# A nanobody against 24-methylenesterol C-methyltransferase 2

A lone tryptophan stood out among the tyrosines and charged residues of the site on the target, 24-methylenesterol C-methyltransferase 2. It lay on a strand, in a surface built from both strands and helices.

Target sequence: MKQSDYYAASREAAVYPHLRQAVDLVAANAGNIAVDVGCGAGRNTRFLLQRGFVVHAYDNNPEALEHTRALGNQPQLFTACSSFESFDYPQAALITASSSLFFCQAQHFDEAWRRIVQALRTGGIFCGHFMGPMDSWVQLERRDLSVHDRAQTEQLFDGFELLDLYEYNQPGKTLLGRSKHWHTYSVLARKTAQGLPASTGSLRR

Starting nanobody: QLQLVESGGGLVQAGGSMRLSCAASRNIKYFPVGWHRQAPGKQRELVAKIVDDSTDYADSVKGRFTISRDNTKNTVYLQMNSLKVEDTAVYYCAASEEDLERPYWGQGTQVTVSS

Structure prediction before any mutation:
């Protein structure tokens, strides 16, 4: 399969349940800015644009961004080539990180997460995936992944109302059809009005 | 964990009807859900799919099968009418975070259509 075929297939795939639910939960008065974290070829970006969001989409892969850039123009769509920890996150009502944040290098994860949490408005919705320790990529010693067990995942959401959390820990496939053992946590959460969020959940005083 | 349990299969005469149920251990309102089947010696094939309120069907079952869901019971149904011998298969329910990537599968229920 050519790389262009992969990006076309990715763009046409259904979005994740946590994002489908997230758009229903954004309050009518919450604003319409959404961030697509690690947008790839724009599957989530397309969905969010169709739902009337102003989307800020970023990825560090410029080839993927060409596909996302084609989905729209300012002022409805803003794209950037950036890393998770360096992106200039706008204040947003919705931040989605489907199958993306765990590709953040472990040494940069706390900074990336802090920026995401700070950018999300009070009452805003986060949805995304986190990779658990039994994932076959972790078992194959990939060092470019951020890994969180269930307790560590829950700790990231201090200062949130956790609306849904579910685990996938079994065989599955990648989008290109390669078999692997997936271990992920899907999270849907609302940022609470209790002031600034606590530390990123990896630190205690 | 999401667990799925199919029920409702069995023996039925050609021309008959049968309803399969897929009970989920949690709310699956936002999950794409599909019924698949695998006949002896064949690959598993998608038969019917529901995403939100949109449904889609394999050509071989259009007009005969209906997929539906009851979110208050966390259950998805497959109503099968005008059954044919070639509908004989093990029927599997799948709920996926994304098509084909991370499916939760049930154990399957056998449907046997006799002539």
């Amino acid at each position: 399969m050519k790389q262009s075929d992969y990006y076309a297939a990715s763009r046409e795939a259904a979005v994740y349940p946590h994002l489908r639910q997230a758009v229903d939960l954004v309050a009518a008065n919450a604003g319409n800015i959404a961030v697509d974290v690690g947008c790839g070829a724009g599957r989530n970006t397309r969905f969010l644009l169709q739902r009337g969001f102003v989307v800020h989409a970023y990825d560090n892969n410029p080839e993927a961004l060409e596909h996302t850039r084609a989905l729209g123009n300012q002022p409805q769509l803003f794209t950037a080539c950036s890393s998770f920890e360096s992106f200039d996150y706008p204040q947003a009502a919705l931040i989605t990180a489907s199958s993306s944040l765990f590709f953040c290098q472990a040494q940069h994860f706390d900074e990336a997460w802090r920026r995401i949490v700070q950018a999300l408005r009070t009452g805003g919705i986060f949805c995304g995936h986190f990779m658990g320790p039994m994932d076959s990529w972790v078992q194959l010693e990939r060092r470019d992944l951020s890994v969180h067990d269930r307790a560590q995942t829950e700790q990231l959401f201090d200062g949130f109302e956790l609306l849904d959390l579910y685990e996938y820990n079994q065989p599955g496939k990648t989008l290109l059809g390669r078999s692997k053992h997936w271990h992920t946590y899907s999270v849907l959460a609302r940022k609470t009005a209790q002031g600034l969020p606590a530390s990123t959940g990896s630190l205690r005083r | 964990q999401l667990q799925l349990v199919e029920s409702g299969g069995g023996l039925v005469q050609a021309g008959g009807s049968m309803r399969l149920s897929c009970a989920a251990s949690r709310n699956i309102k936002y999950f794409p859900v599909g019924w698949h089947r695998q006949a002896p010696g064949k690959q598993r094939e998608l038969v019917a799919k529901i995403v939100d309120d949109s449904t889609d069907y394999a050509d071989s079952v259009k007009g005969r099968f209906t997929i539906s869901r009851d979110n208050t019971k966390n259950t998805v149904y497959l109503q099968m009418n005008s059954l044919k011998v070639e509908d004989t298969a093990v029927y599997y329910c799948a709920a996926s975070e994304e098509d084909l990537e991370r499916p939760y599968w049930g154990q399957g229920t056998q449907v046997t259509v006799s002539s």

All structures and outcomes here came from computer prediction rather than measurement, and real binding may differ. Residues are numbered sequentially along each chain, not by an antibody scheme.

At the start, the binder's CDR1 and CDR2 loops met the target helix bearing Pro17 and Arg20, while CDR3 reached across to the tryptophan, Trp182. Each candidate was made from the best design so far, called the working design, and compared with it.

## 1. Y30Q

Our calculations indicated that Y30Q strongly disfavored complex formation. In CDR1, Tyr30 had lain against the target's Pro17, Arg20, Gln21 and Asp24 and hydrogen-bonded to Asp24. With glutamine, the binder could not be placed reliably. Glutamine can form hydrogen bonds, but it probably could not replace a broad ring covering successive helical turns. Tyr30 was kept.

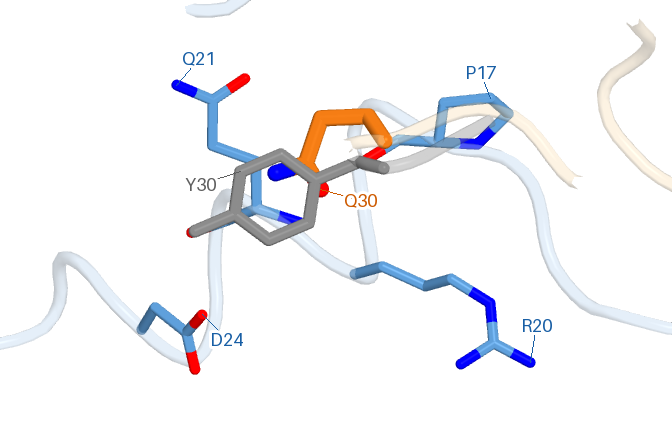
Y30Q laid onto the earlier design's pose, with the old side chain gray, the new one orange, and target residues Pro17, Arg20, Gln21 and Asp24 blue. Throughout, dashed lines are the polar contacts of just the one model drawn; the text follows the consensus of the predictions, so the two can differ.

## 2. V51L

For V51L, predicted binding improved relative to the working design. Val51 in CDR2 had only grazed the target's Arg20, whereas leucine rested against it. The extra carbon plausibly brought it within reach of arginine's hydrocarbon stem. Elsewhere, new hydrogen bonds ran from the binder's Tyr30 backbone to Arg20 and from its Arg102 to target Thr184. This became the working design.

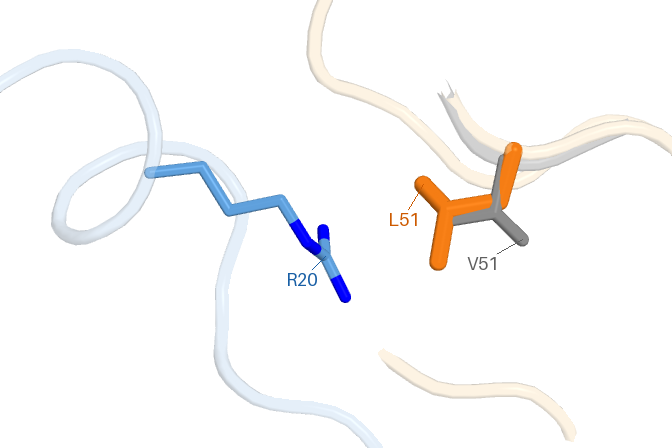
V51L beside target Arg20.

## 3. E97I + R102L + Y104D

What E97I + R102L + Y104D did to predicted binding was reduce it sharply. In CDR3, Ile97 kept contact with the target's Tyr16 and Pro17 but lacked glutamate's hydrogen bonds to His129 and Tyr166. Arg102 had engaged target Tyr168, Trp182 and Thr184, whereas leucine met Lys173 instead. Asp104 lost tyrosine's contacts with target Tyr168 and the Glu167 backbone.

The binder also shifted, perhaps for want of these directional polar anchors. No single change could be blamed, and all three were discarded.

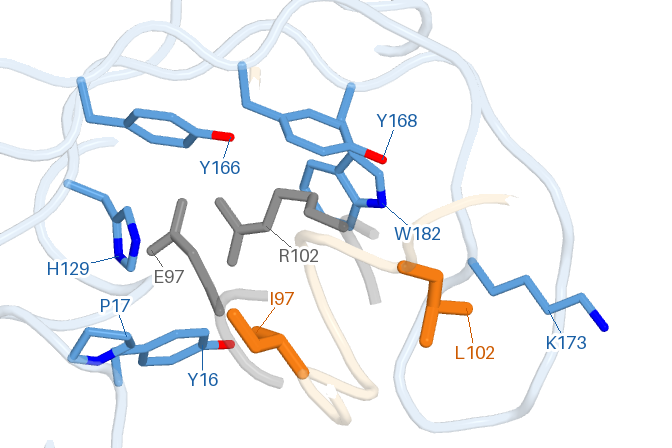
R102L and E97I among target residues Tyr16, Pro17, His129, Tyr166, Tyr168, Lys173 and Trp182.

## 4. R102Y

Our calculations indicated that R102Y heavily disfavored the complex. The binder's Arg102 had leaned on the target's Tyr168 and Trp182 while hydrogen-bonding to Thr184, and the tyrosine variant gave no dependable pose. Arginine's flat, positive tip suits aromatic faces and donates hydrogen bonds, a combination that a stiffer, neutral ring apparently could not match. Arginine stayed.

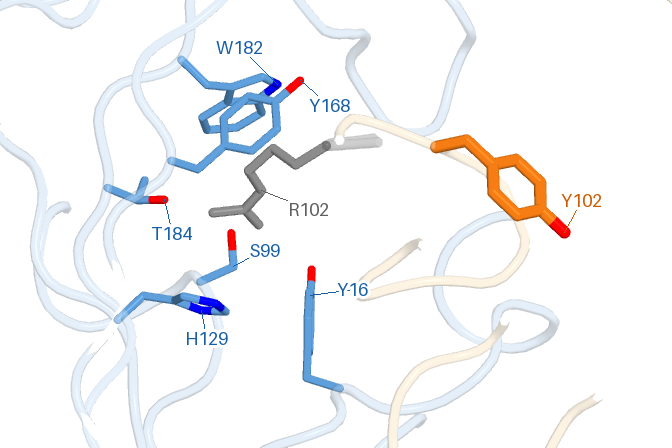
R102Y laid onto the earlier design's pose, with target Tyr16, Ser99, His129, Tyr168, Trp182 and Thr184.

## 5. P32Q + E101D

For P32Q + E101D, computed binding deteriorated greatly. Pro32 in CDR1 had brushed the target's Pro17 and Arg20, while glutamine found no lasting partner. In CDR3, Asp101 kept the backbone hydrogen bond with target Lys173 but no longer rested on Thr174, and neighboring Arg102 lost its bond to target Thr184. Either the loss of proline's rigidity or the shorter acid could have been responsible. Neither change was kept.

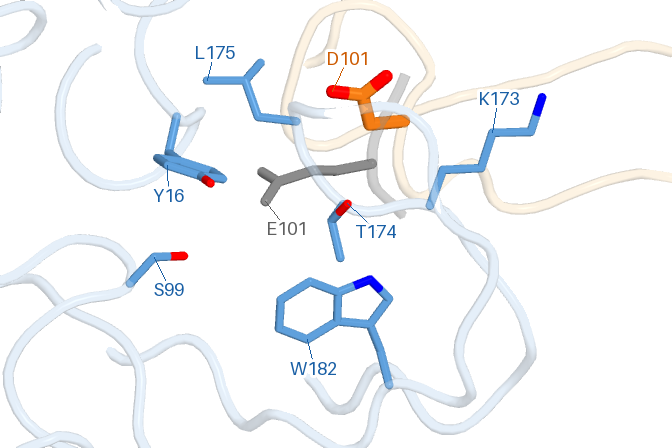
E101D with target Tyr16, Ser99, Lys173, Thr174, Leu175 and Trp182.

## 6. E97Y + R102V

The expected effect of E97Y + R102V was a large reduction in binding. The binder's Glu97 had hydrogen-bonded to target His129 and Tyr166, and its Arg102 had reached Tyr168, Trp182 and Thr184. No trustworthy arrangement emerged for the variant. A bulky ring and a short hydrophobic branch were presumably poor substitutes for two flexible, charged CDR3 side chains, though their effects could not be separated. Both were dropped.

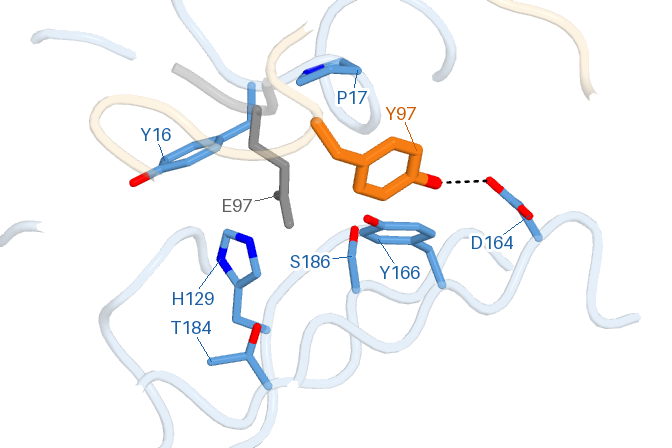
E97Y with target Tyr16, Pro17, His129, Asp164, Tyr166, Thr184 and Ser186.

## 7. D56Y + L100D + P103S

Our calculations indicated that D56Y + L100D + P103S favored complex formation. In CDR2, Tyr56 reached the target's Tyr6, where aspartate had made no steady contact. In CDR3, position 100 remained marginal, and Ser103 kept the backbone hydrogen bond to target Tyr168 but not that to Gln170.

Elsewhere, the binder's Pro32 met target Ala13 and its Asp52 formed a salt bridge with Arg20, although its Tyr30 backbone released that arginine. The gain could not be assigned to one change, and all three entered the working design.

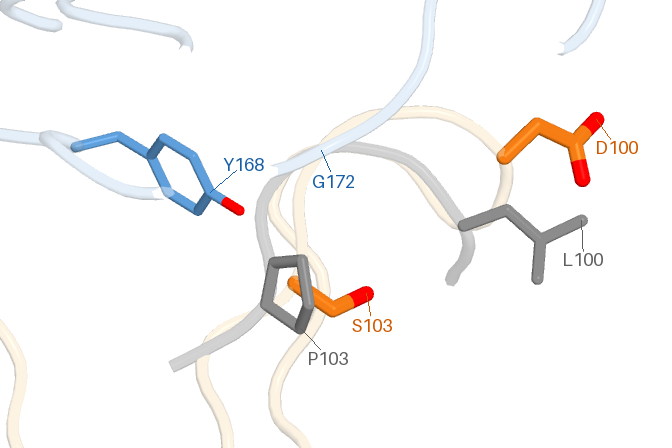
P103S and L100D with target Tyr168 and Gly172.

## 8. L51D + T55L + E97R

For L51D + T55L + E97R, modelled binding deteriorated severely. In CDR2, Asp51 traded leucine's packing for a salt bridge with target Arg20, while Asp52 lost its own. Position 55 stayed out of contact.

In CDR3, Arg97 gave up the target's His129 and Tyr166 for Tyr16 and the Ala14 backbone, coming close to the positive Arg43, and the pose moved. Charge repulsion and the lost glutamate bonds probably contributed. The candidate was set aside.

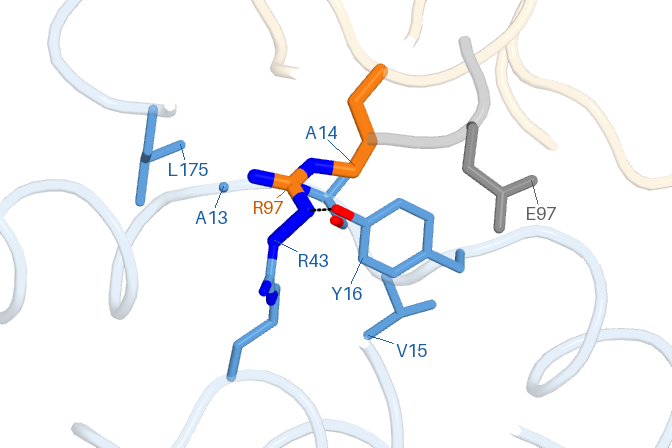
E97R, with the old binder laid onto the new pose, beside target Ala13, Ala14, Val15, Tyr16, Arg43 and Leu175.

## 9. V33M + E98D

What V33M + E98D did to predicted binding was improve it. Position 33 in CDR1 had no steady target contact before or after. In CDR3, the shorter Asp98 retained glutamate's hydrogen bond to target Tyr16 and salt bridge with Arg43.

The binder's Lys49 and Leu51 gained contact with target Tyr6 and its Tyr30 backbone bond to Arg20 returned, while its Pro32 left Ala13. The contacts at the changed positions did not explain the gain, which may have reflected a subtle resettling of the loops. Both changes were carried forward.

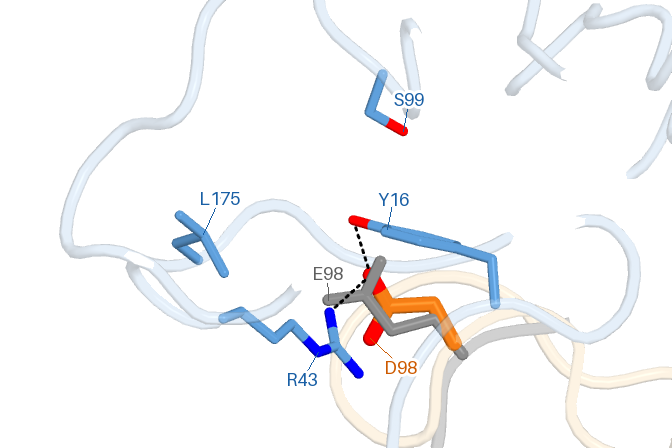
E98D with target Tyr16, Arg43, Ser99 and Leu175.

## 10. R26W

Our calculations indicated that R26W disfavored complex formation. Arg26 in CDR1 had paired with the target's Asp164 and lain against Tyr166, and tryptophan held neither. The binder's Leu2 picked up Tyr166, but its CDR2 lost packing on target Tyr6. A neutral ring cannot form a salt bridge, which likely accounted for part of the decline. Arg26 remained.

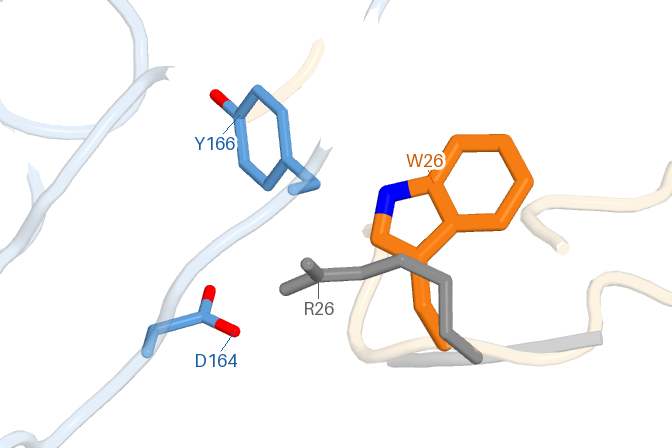
R26W beside target Asp164 and Tyr166.

## 11. D100L

For D100L, predicted binding persisted essentially unchanged. Asp100 in CDR3 had skimmed the target's Lys173, Thr174 and Leu175. The restored leucine settled on Leu175, while some CDR2 contacts with target Tyr6 and Tyr7 lapsed. Tolerance of both an acid and a hydrocarbon suggested a peripheral position that had contributed little to candidate 7. Asp100 was retained.

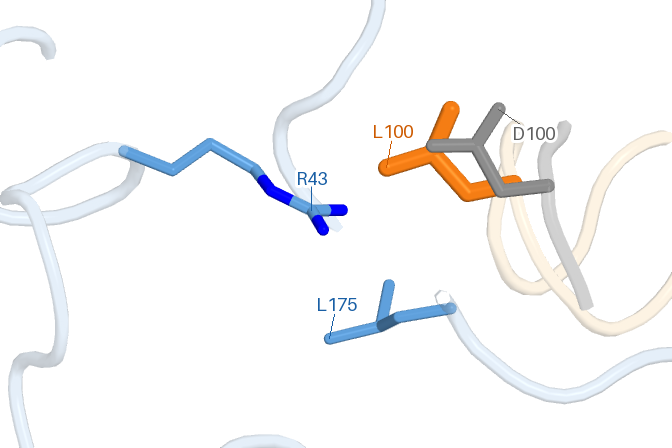
D100L with target Arg43 and Leu175.

## 12. F31L

What F31L did to computed binding was reduce it greatly. Phe31 in CDR1 had spanned the target's helical Pro17 and strand residue Tyr166, but leucine reached only Pro17. The same CDR2 contacts lapsed as in candidate 11, where their loss had been tolerated, so the missing aromatic bridge was the likelier cause. Phenylalanine was kept.

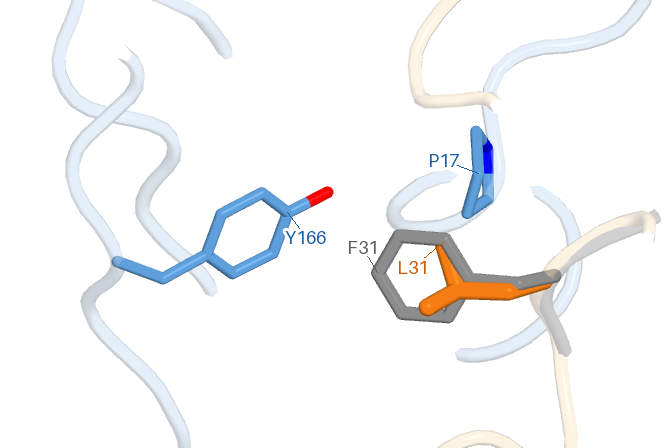
F31L with target Pro17 and Tyr166.

## 13. Y56H

Our calculations indicated that Y56H was about neutral toward complex formation. The binder's Tyr56 had by now nestled against target Gln3, Tyr6 and Tyr7, with a hydrogen bond to Tyr7. Histidine held none of these, and the binder's Lys49 and Leu51 also left Tyr6. This patch apparently added little, however well fitted it looked. The working design kept Tyr56.

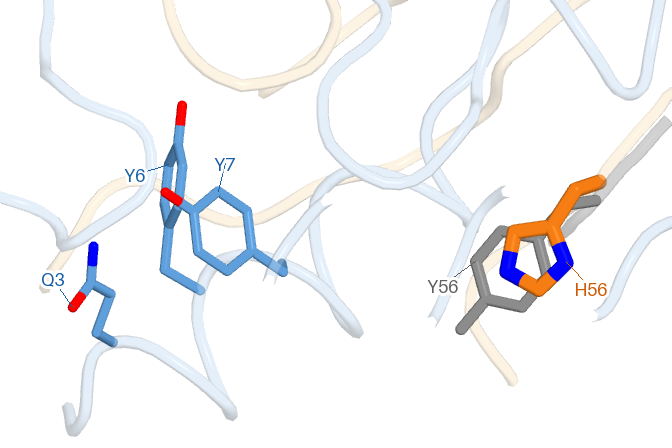
Y56H beside target Gln3, Tyr6 and Tyr7.

## 14. K49F + Y56E

For K49F + Y56E, expected binding stayed about the same. In CDR2, Phe49 lost lysine's contact with target Tyr6, and Glu56 touched only Tyr7. Removing a positive charge and adding a negative one had little net effect, again suggesting an undemanding edge of the interface. Neither change was adopted.

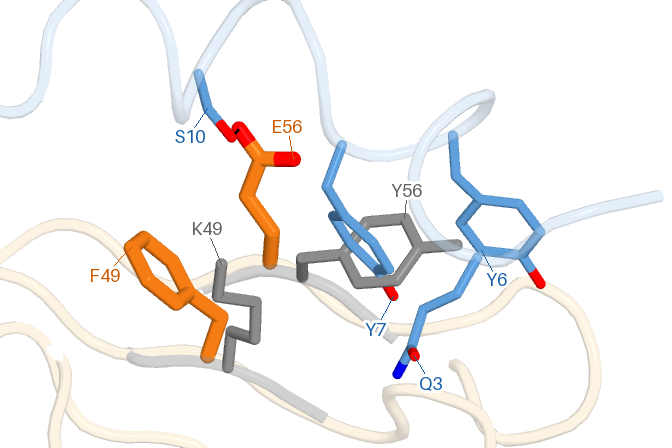
Y56E and K49F with target Gln3, Tyr6, Tyr7 and Ser10.

## 15. Y56I + D100N

What Y56I + D100N did to predicted binding was essentially nothing. Ile56 in CDR2 gave up tyrosine's target contacts, and Asn100 in CDR3 skimmed the same residues as aspartate. The binder's Leu51 left target Tyr6, and its Ser103 lost a backbone bond to Gln170. The result fitted the tolerance already seen at both changed positions, and the working design stood.

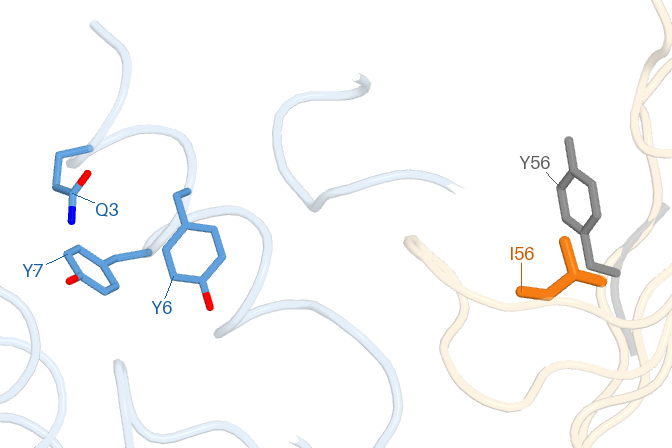
Y56I beside target Gln3, Tyr6 and Tyr7.

## The final design and what the target favors

The best design was candidate 9, carrying V33M + V51L + D56Y + E98D + L100D + P103S. It was predicted to bind far better than the starting nanobody, with a confidently modelled interface.

Final sequence: QLQLVESGGGLVQAGGSMRLSCAASRNIKYFPMGWHRQAPGKQRELVAKILDDSTYYADSVKGRFTISRDNTKNTVYLQMNSLKVEDTAVYYCAASEDDDERSYWGQGTQVTVSS

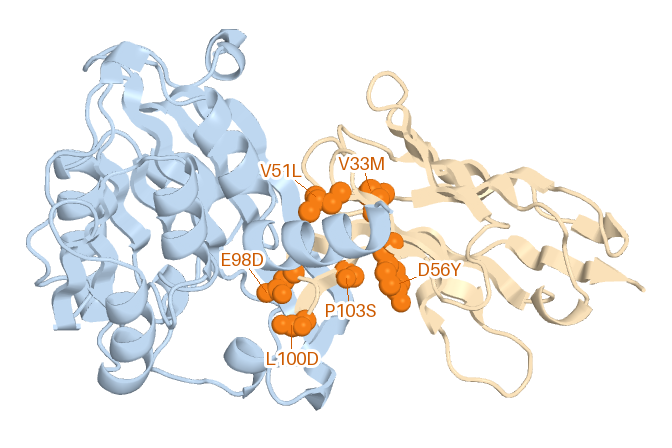
The whole final complex, with the target pale blue, the binder pale orange and the side chains that differ from the start as orange spheres.

The predictions favored aromatic rings in CDR1: Tyr30 along the target helix, and Phe31 between target Pro17 and Tyr166. They also favored a positive residue at binder position 26 opposite Asp164, and leucine over valine at 51 against target Arg20.

In CDR3, the preferred designs placed Arg102 against target Tyr168 and Trp182. They also had Glu97 bonded to target His129 and Tyr166, an acid at 98 facing Arg43, and residues 101, 103 and 104 hydrogen-bonded to the target's strands, although these positions were changed only in combinations. Binder positions 56 and 100, and probably 49, tolerated varied chemistry.

The models argued against removing the CDR1 rings, exchanging either interface arginine for an aromatic residue and, less certainly, replacing Glu97 with a hydrophobic or positive side chain.